# Minibinder substitutions against a Rhodococcus phosphoribosyltransferase

The target is a phosphoribosyltransferase from Rhodococcus.

Target sequence: MAERIGANGFSPQYIVAIQYGAFVPAAELAKHFRVPVLHVEVTLMSSGDVPVCTGVELRFDKELVAHSQIIVVDNTITTGKTLKMTLDEIGKVDGVDLVSCVVHRPSLNTPNYGSPDHLLFVSKKRVSPLLR

Starting binder: HIFQDKEFREFLREEAEKIFRRLNIDLNILDQVMETIANAPGSDELYLMTMEFFGNVKKGPEEALERFKQKVAEDKASQ

Predicted starting complex, target first:
Amino acid sequence: MAERIGANGFSPQYIVAIQYGAFVPAAELAKHFRVPVLHVEVTLMSSGDVPVCTGVELRFDKELVAHSQIIVVDNTITTGKTLKMTLDEIGKVDGVDLVSCVVHRPSLNTPNYGSPDHLLFVSKKRVSPLLR
Amino acid sequence: HIFQDKEFREFLREEAEKIFRRLNIDLNILDQVMETIANAPGSDELYLMTMEFFGNVKKGPEEALERFKQKVAEDKASQ
Repeated sequence: MAERIGANGFSPQYIVAIQYGAFVPAAELAKHFRVPVLHVEVTLMSSGDVPVCTGVELRFDKELVAHSQIIVVDNTITTGKTLKMTLDEIGKVDGVDLVSCVVHRPSLNTPNYGSPDHLLFVSKKRVSPLLR
Repeated sequence: HIFQDKEFREFLREEAEKIFRRLNIDLNILDQVMETIANAPGSDELYLMTMEFFGNVKKGPEEALERFKQKVAEDKASQ
């Protein structure tokens, strides 16, 4: 994952981890690029079988990331709402260049709010480089 | 494999402690997770099981730990 991102000439200054499953891949990327991990907390409403993101809280000062290249990491994507809301909130900061990465997409779910820039695999396959 | 790197495991533990303290979760649970990771063979399966643990830890930390330990044990037995 990190090698593909680096091969595209993207050199992040921060890794933003969406709570909390993304912490593991975010830590791996942070060690690889030698950059800090920043955290985003989300509020989920559990209505039926699919939790829906209703809020995003950045656990860092927005000005810290101004004019930076950032990888935003989530472990799983279902509807894509969490990822979209996070990217939109960070995207309000001047000069940020965002790349999104998701480790896993369950095959029974179709994202309604867009897809990540990098997806490692769908639940039936270990490797699924849908975006490069 | 990244989990076989002691330096990475120490980094992961240190960062995870910040999460556990914010959520007021017993650090003994974190200690057991890190011990389980250290004693298991490094693999893509361990990576995914660890991600699942952290994804469920806020909702039910004791349940997430027991499920994680069970899955690691089942994976080891299948090898």

All structures and effects described here came from computational prediction, not from measurement.

## Around target Y20, V24 and K31

The first variant of the binder was E7D/L23Q/F54M. E7 had rested against target K31, L23 against target Y20, and F54 against target F23 and V24. The combination was predicted to be harmless, and the starting design remained the parent. D7 only grazed K31, Q23 hydrogen-bonded to target Y20 and E41, and M54 lay against Y20 and F23. These new bonds may have offset polar contacts lost by binder D5 and R22.

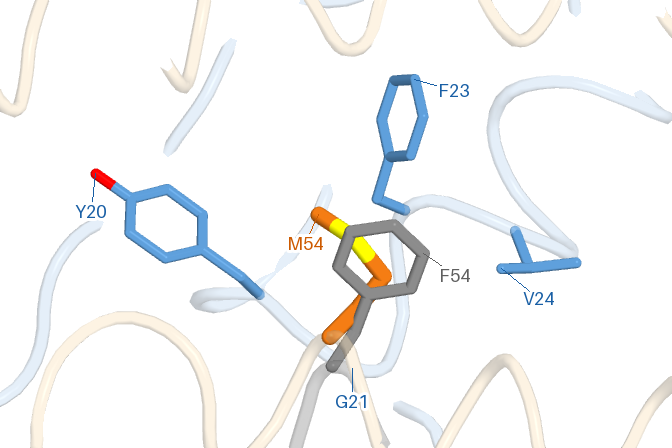
F54M is shown with target Y20, G21, F23 and V24, with the old side chain gray, the new one orange and target residues blue. The close-ups each come from a single predicted structure, whose polar contacts are dashed; the text goes by what most predictions agree on, which may be fewer bonds.

D5W/T50D replaced a loop aspartate that formed a salt bridge with target K31 and a helix 3 threonine that brushed target V24. Predicted affinity decreased sharply, and no reliable complex emerged. Placing a charge beside nonpolar V24 may have been costly, though D5W could also have contributed.

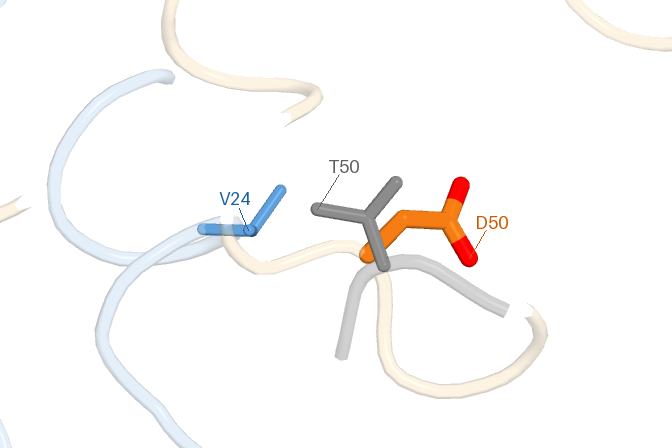
T50D is shown beside target V24.

Next came R22E/K58L. In helix 1, R22 had hydrogen-bonded to target Y20 and paired with target E41, but sat near the like charge of target R59. In helix 3, K58 had grazed target Q19 and Y20. Predicted affinity was about unchanged, so the parent stayed. E22 paired with R59 and L58 packed against Y20. With both charges available on the target, reversing residue 22 apparently traded one salt bridge for another.

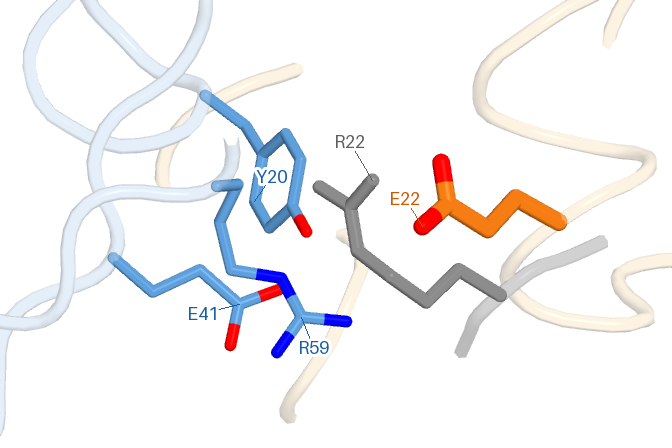
R22E is shown with target Y20, E41 and R59.

E45D/F54M combined a position lacking steady target contact with the phenylalanine lying on target F23 and V24. The predicted effect was neutral, and the variant was not kept. D45 stayed unengaged, M54 again met target Y20 and F23, and binder R22 lost its bridge to target E41. Flexible, nonpolar methionine seemed an adequate substitute for the ring.

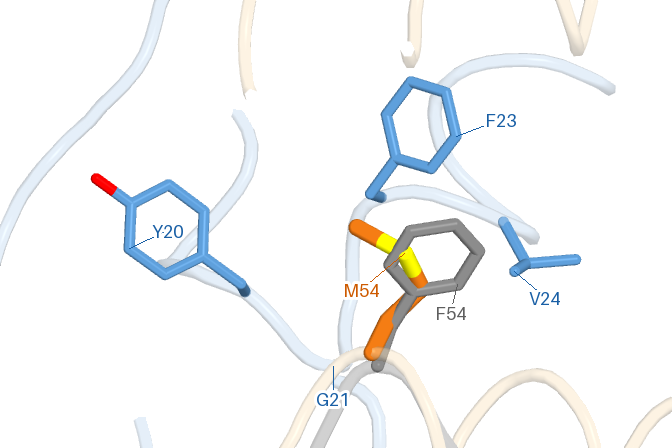
F54M is shown among target Y20, G21, F23 and V24.

## The target helix from F23 to E28

In Y47K/T50I, the helix 3 tyrosine had covered target V24, P25 and E28 and hydrogen-bonded to E28, while T50 had skimmed V24. The pair was computed to be roughly neutral and was left behind. K47 formed a salt bridge with E28 and I50 packed against V24. Together they may have compensated for the missing ring and for lost contacts, including those of binder L48 with target F121 and binder M51 with target N75.

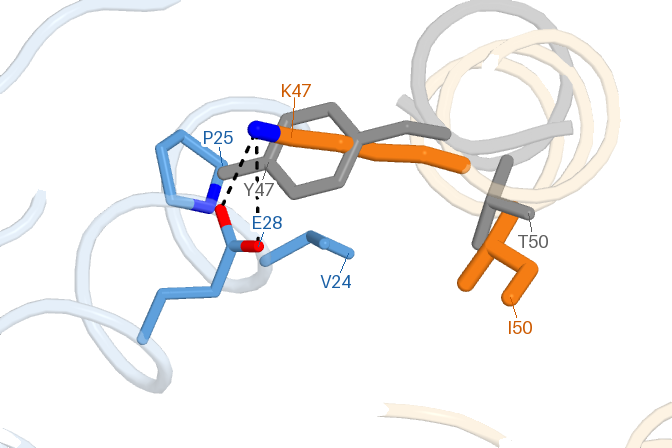
Y47K and T50I are shown with target V24, P25 and E28.

L12F/E15R/R22E changed helix 1, where L12 and E15 both leaned on target F23, and R22 contacted target Y20 and E41. Predicted affinity increased, and this variant became the parent. F12 spread across target F23, V24 and A27, R15 stayed against F23, and E22 paired with target R59. Broader nonpolar coverage by F12 is a plausible explanation, especially as R22E had appeared in a neutral variant, but no substitution was tested alone.

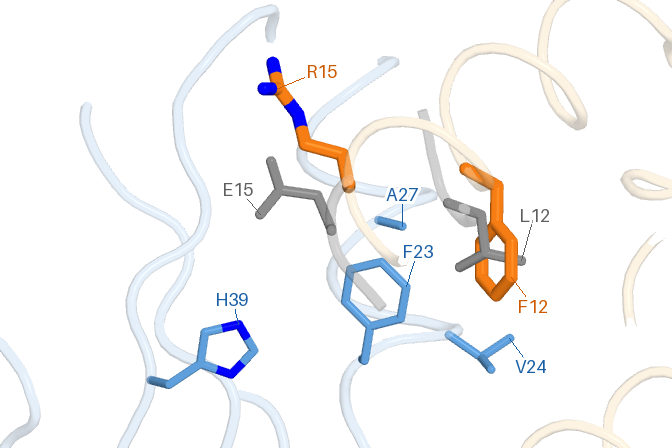
L12F and E15R are shown with target F23, V24, A27 and H39.

R15W/M51V altered the arginine on target F23 and a helix 3 methionine that reached target V24, P25, N75 and V103. It was predicted to be very harmful. W15 touched target F23, A27 and V37, but binder F12 and A16 lost F23, and V51 retained only V24 and N75. The bulky tryptophan may have displaced its neighbors, while valine was probably too short to fill methionine's space.

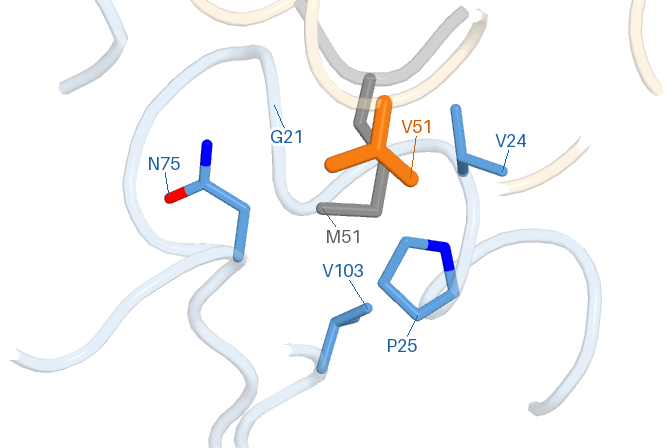
M51V is shown with target G21, V24, P25, N75 and V103.

Y47F/L48Y changed adjacent helix 3 residues. Y47 had contacted target V24, P25 and V103 and hydrogen-bonded to target E28, while L48 had touched target F121. The predicted effect was positive, and both substitutions entered the parent. F47 kept V24 and P25, and Y48 lay against F121. The hydrogen bond was evidently dispensable, and an aromatic partner may suit F121 better than leucine, although the two effects were not separated.

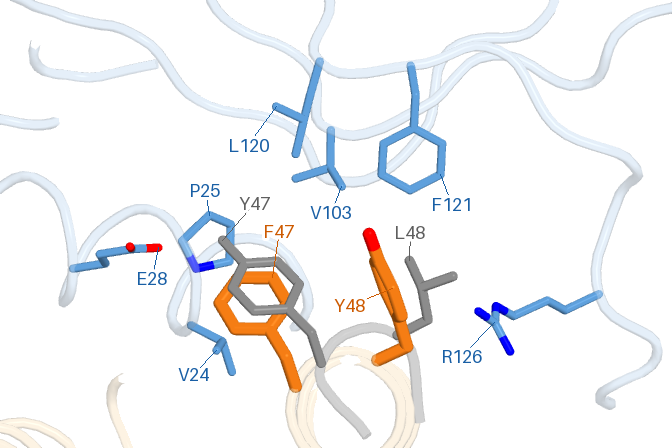
Y47F and L48Y are shown with target V24, P25, E28, V103, L120, F121 and R126.

In F54I/N56R, F54 had been lying on target Y20 and F23, and N56 had brushed target P129 and L131. The variant was computed to be strongly unfavorable and could not be placed reliably on the target. Isoleucine branches close to the backbone and may not reach as phenylalanine or methionine does. Alternatively, arginine may have crowded the target's C-terminal loop.

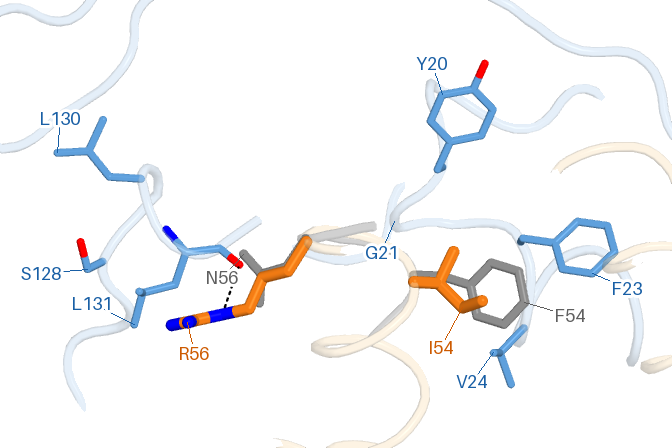
F54I and N56R are shown with target Y20, G21, F23, V24, S128, L130 and L131.

## Target A27 to K31 and the opposite side of the site

F8Y/E52A/R67I spanned three binder helices. F8 had covered target A27, E28 and K31, E52 had touched target S128, and R67 had no steady target contact. Predicted affinity fell steeply. Yet Y8 kept the same partners and added a hydrogen bond to the E28 backbone, A52 touched target P129, and I67 remained unengaged. The contacts did not explain the loss.

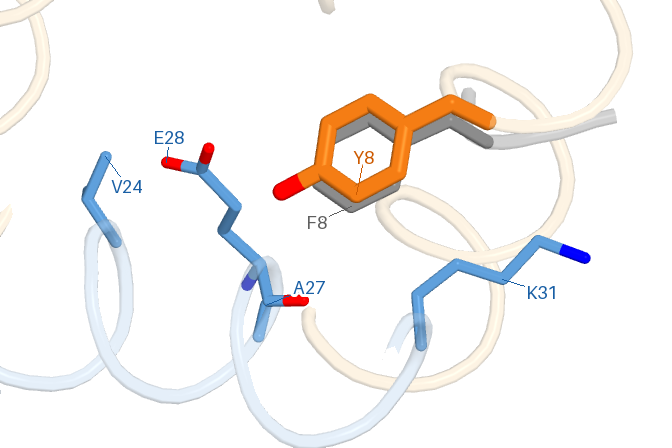
F8Y is shown with target V24, A27, E28 and K31.

F8D/M51V replaced the ring on target A27, E28 and K31 and the methionine extending to target V103. The predicted effect was negative. D8 gained a salt bridge with K31 but gave up the ring's packing, binder F11 lost A27, and V51 touched only target G21 and V24. Both variants carrying V51 had lost target P25 and V103, suggesting that length mattered there.

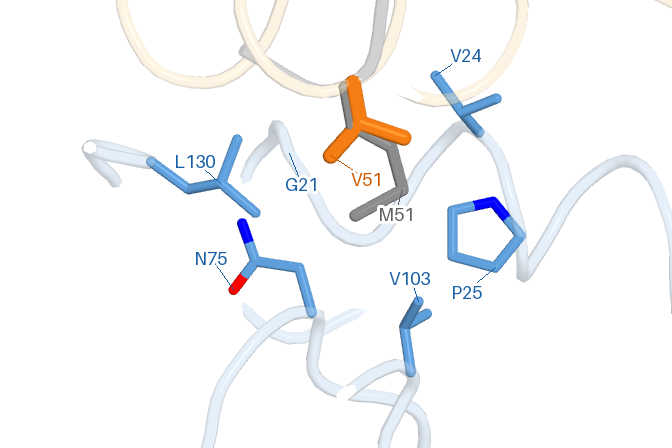
M51V is shown with target G21, V24, P25, N75, V103 and L130.

F54L/K58A removed the ring against target Y20 and F23 and a lysine that, in this parent, paired with target E41. It was predicted to be severely harmful, leaving no dependable binding geometry. Leucine may have fitted the aromatic patch poorly, and alanine could not preserve the salt bridge. Either could have been responsible.

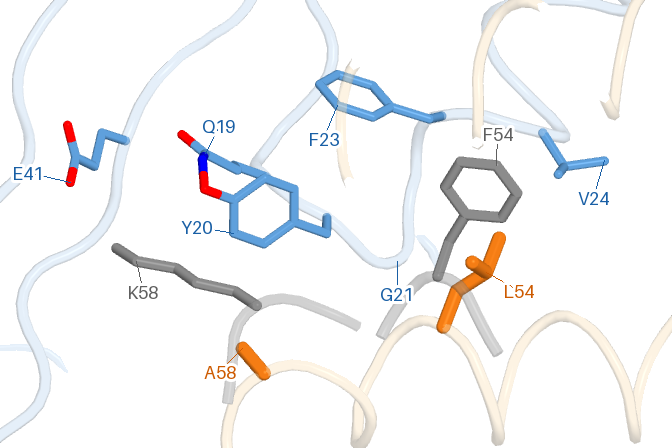
F54L and K58A are shown with target Q19, Y20, G21, F23, V24 and E41.

In F11H/E45D, the helix 1 phenylalanine had covered target A27, A30 and K31, whereas E45 had no steady partner. Predicted affinity decreased. Neither new residue held a target contact. Since E45D had appeared in a neutral variant, the likelier cause was histidine, which is smaller and more polar than phenylalanine and a poorer match for alanine methyl groups.

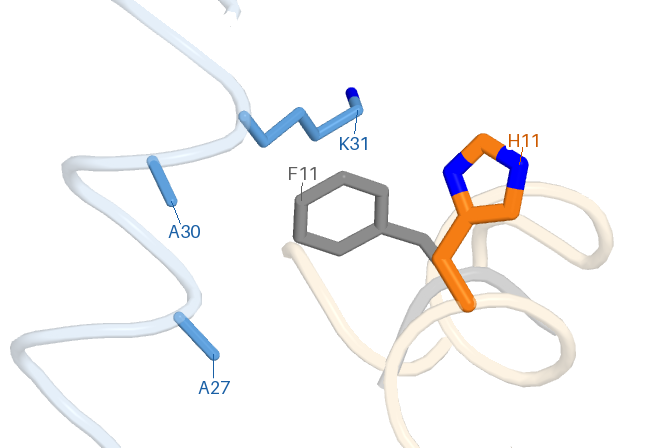
F11H is shown with target A27, A30 and K31.

## Helix 3 and the target's C-terminal loop

E52K/E63L reversed the charge of a residue touching target S128 and changed a helix 4 position with no steady target contact. The pair was computed to be unfavorable. K52 merely brushed target L131, and L63 found no partner. Lysine may be poorly suited to a loop that carries target R126 and R132, though the contacts showed no direct repulsion.

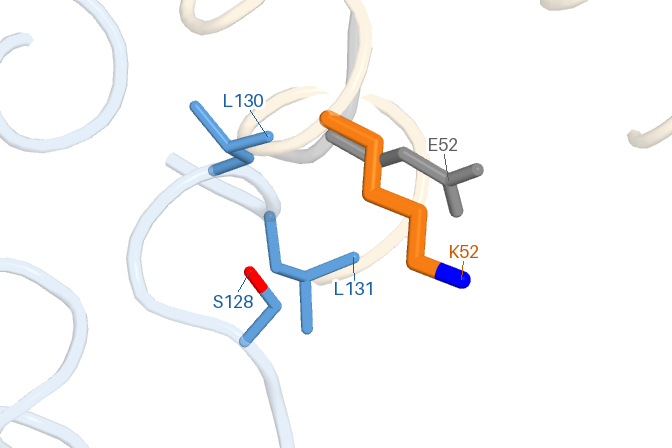
E52K is shown with target S128, L130 and L131.

F47D/G55L changed the ring on target V24 and P25 and a glycine that skimmed target Y20, G21 and L131. The predicted effect was strongly negative. D47 scarcely reached V24, while L55 pressed against G21. Unlike tyrosine, phenylalanine or lysine, aspartate offers little nonpolar surface and shares the charge of nearby target E28. Leucine may also have crowded a close approach that glycine allowed.

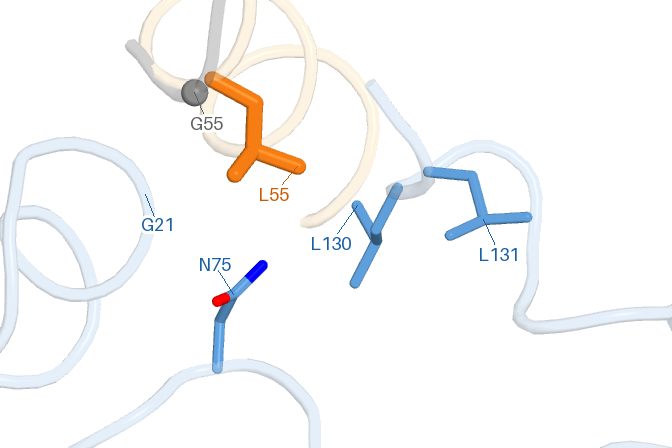
G55L is shown with target G21, N75, L130 and L131.

In K59Y/R67L, K59 had rested on target L131, and R67 had no steady target contact. Predicted affinity dropped greatly, and the binder's position became uncertain. Tyrosine may have been too bulky beside the loop. However, both variants that made residue 67 hydrophobic fared very poorly, so R67 might instead support the binder's own fold.

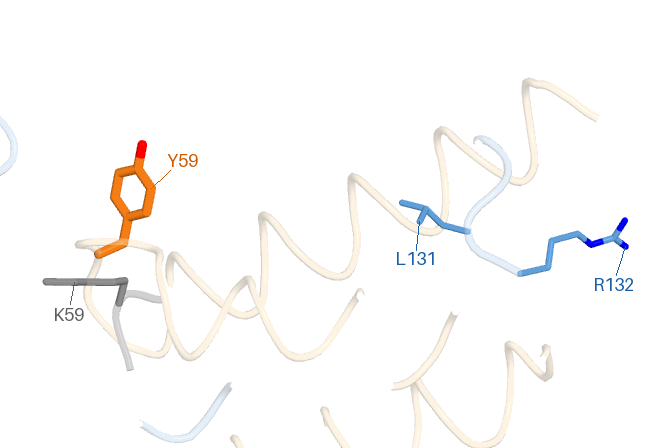
K59Y is shown with target L131 and R132.

## Helix 1 and its flanking regions

F11Y/E22F altered the ring on target A27, A30 and K31 and the glutamate that hydrogen-bonded to target H39 and paired with target R59, close to the like-charged target E41. It was predicted to be harmful. Y11 kept the same partners, F22 lay against E41 and R59, and binder Y48 lost target F121. Replacing polar bonds with a ring between charged residues was a likely cost, though the added hydroxyl at position 11 could also have mattered.

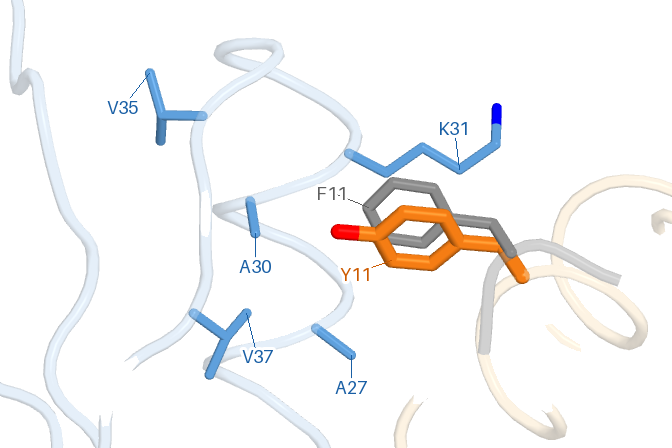
F11Y is shown with target A27, A30, K31, V35 and V37.

H1S/N28S changed the binder's N-terminus and a helix 2 residue, neither in steady contact with the target. The pair was predicted to be helpful and was kept. Neither serine engaged the target, so direct contacts did not account for the gain.

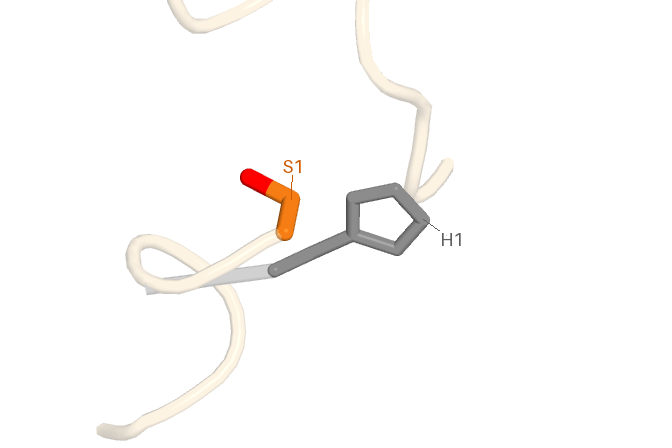
H1S is shown, with no target residue close enough to be drawn.

## What the predictions favor

The best design carried H1S/L12F/E15R/R22E/N28S/Y47F/L48Y. Its interface was modelled with confidence, and its predicted affinity was far above that of the starting design.

Best binder: SIFQDKEFREFFRERAEKIFRELNIDLSILDQVMETIANAPGSDELFYMTMEFFGNVKKGPEEALERFKQKVAEDKASQ

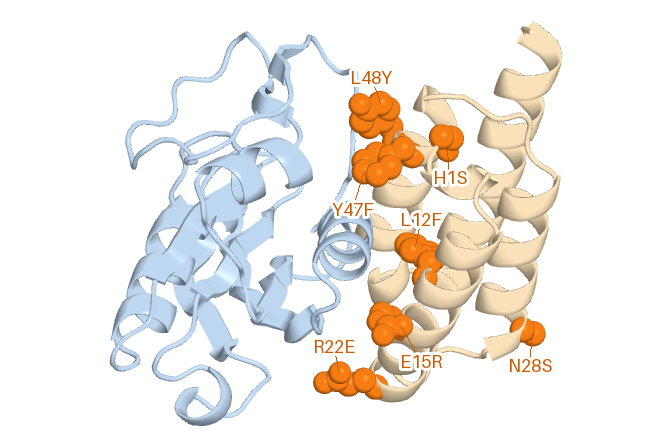
The whole final complex is shown with the target pale blue, the binder pale orange and side chains that differ from the start as orange spheres.

The predictions favored broad nonpolar coverage of the target from Y20 to K31. Binder F8, F11 and F12 supplied rings around target A27, while binder A16, I19, L23 and F54 covered target Y20 and F23. Position 54 also accepted methionine. Binder F47 covered target V24 and P25, the long M51 reached target N75 and V103, and aromatic Y48 met target F121. Around this core, the best design paired binder E22 with target R59, binder K58 with target E41, and binder E45 with target R126.

Because substitutions came in groups, the cautions are inferences. The predictions disfavored aspartate at binder positions 8, 47 and 50, more polar rings at 8 and 11, valine at 51, and leucine or isoleucine at 54. They also argued against added bulk at 15, 55, 56 and 59, phenylalanine at 22, lysine at 52, and hydrophobic replacements for R67.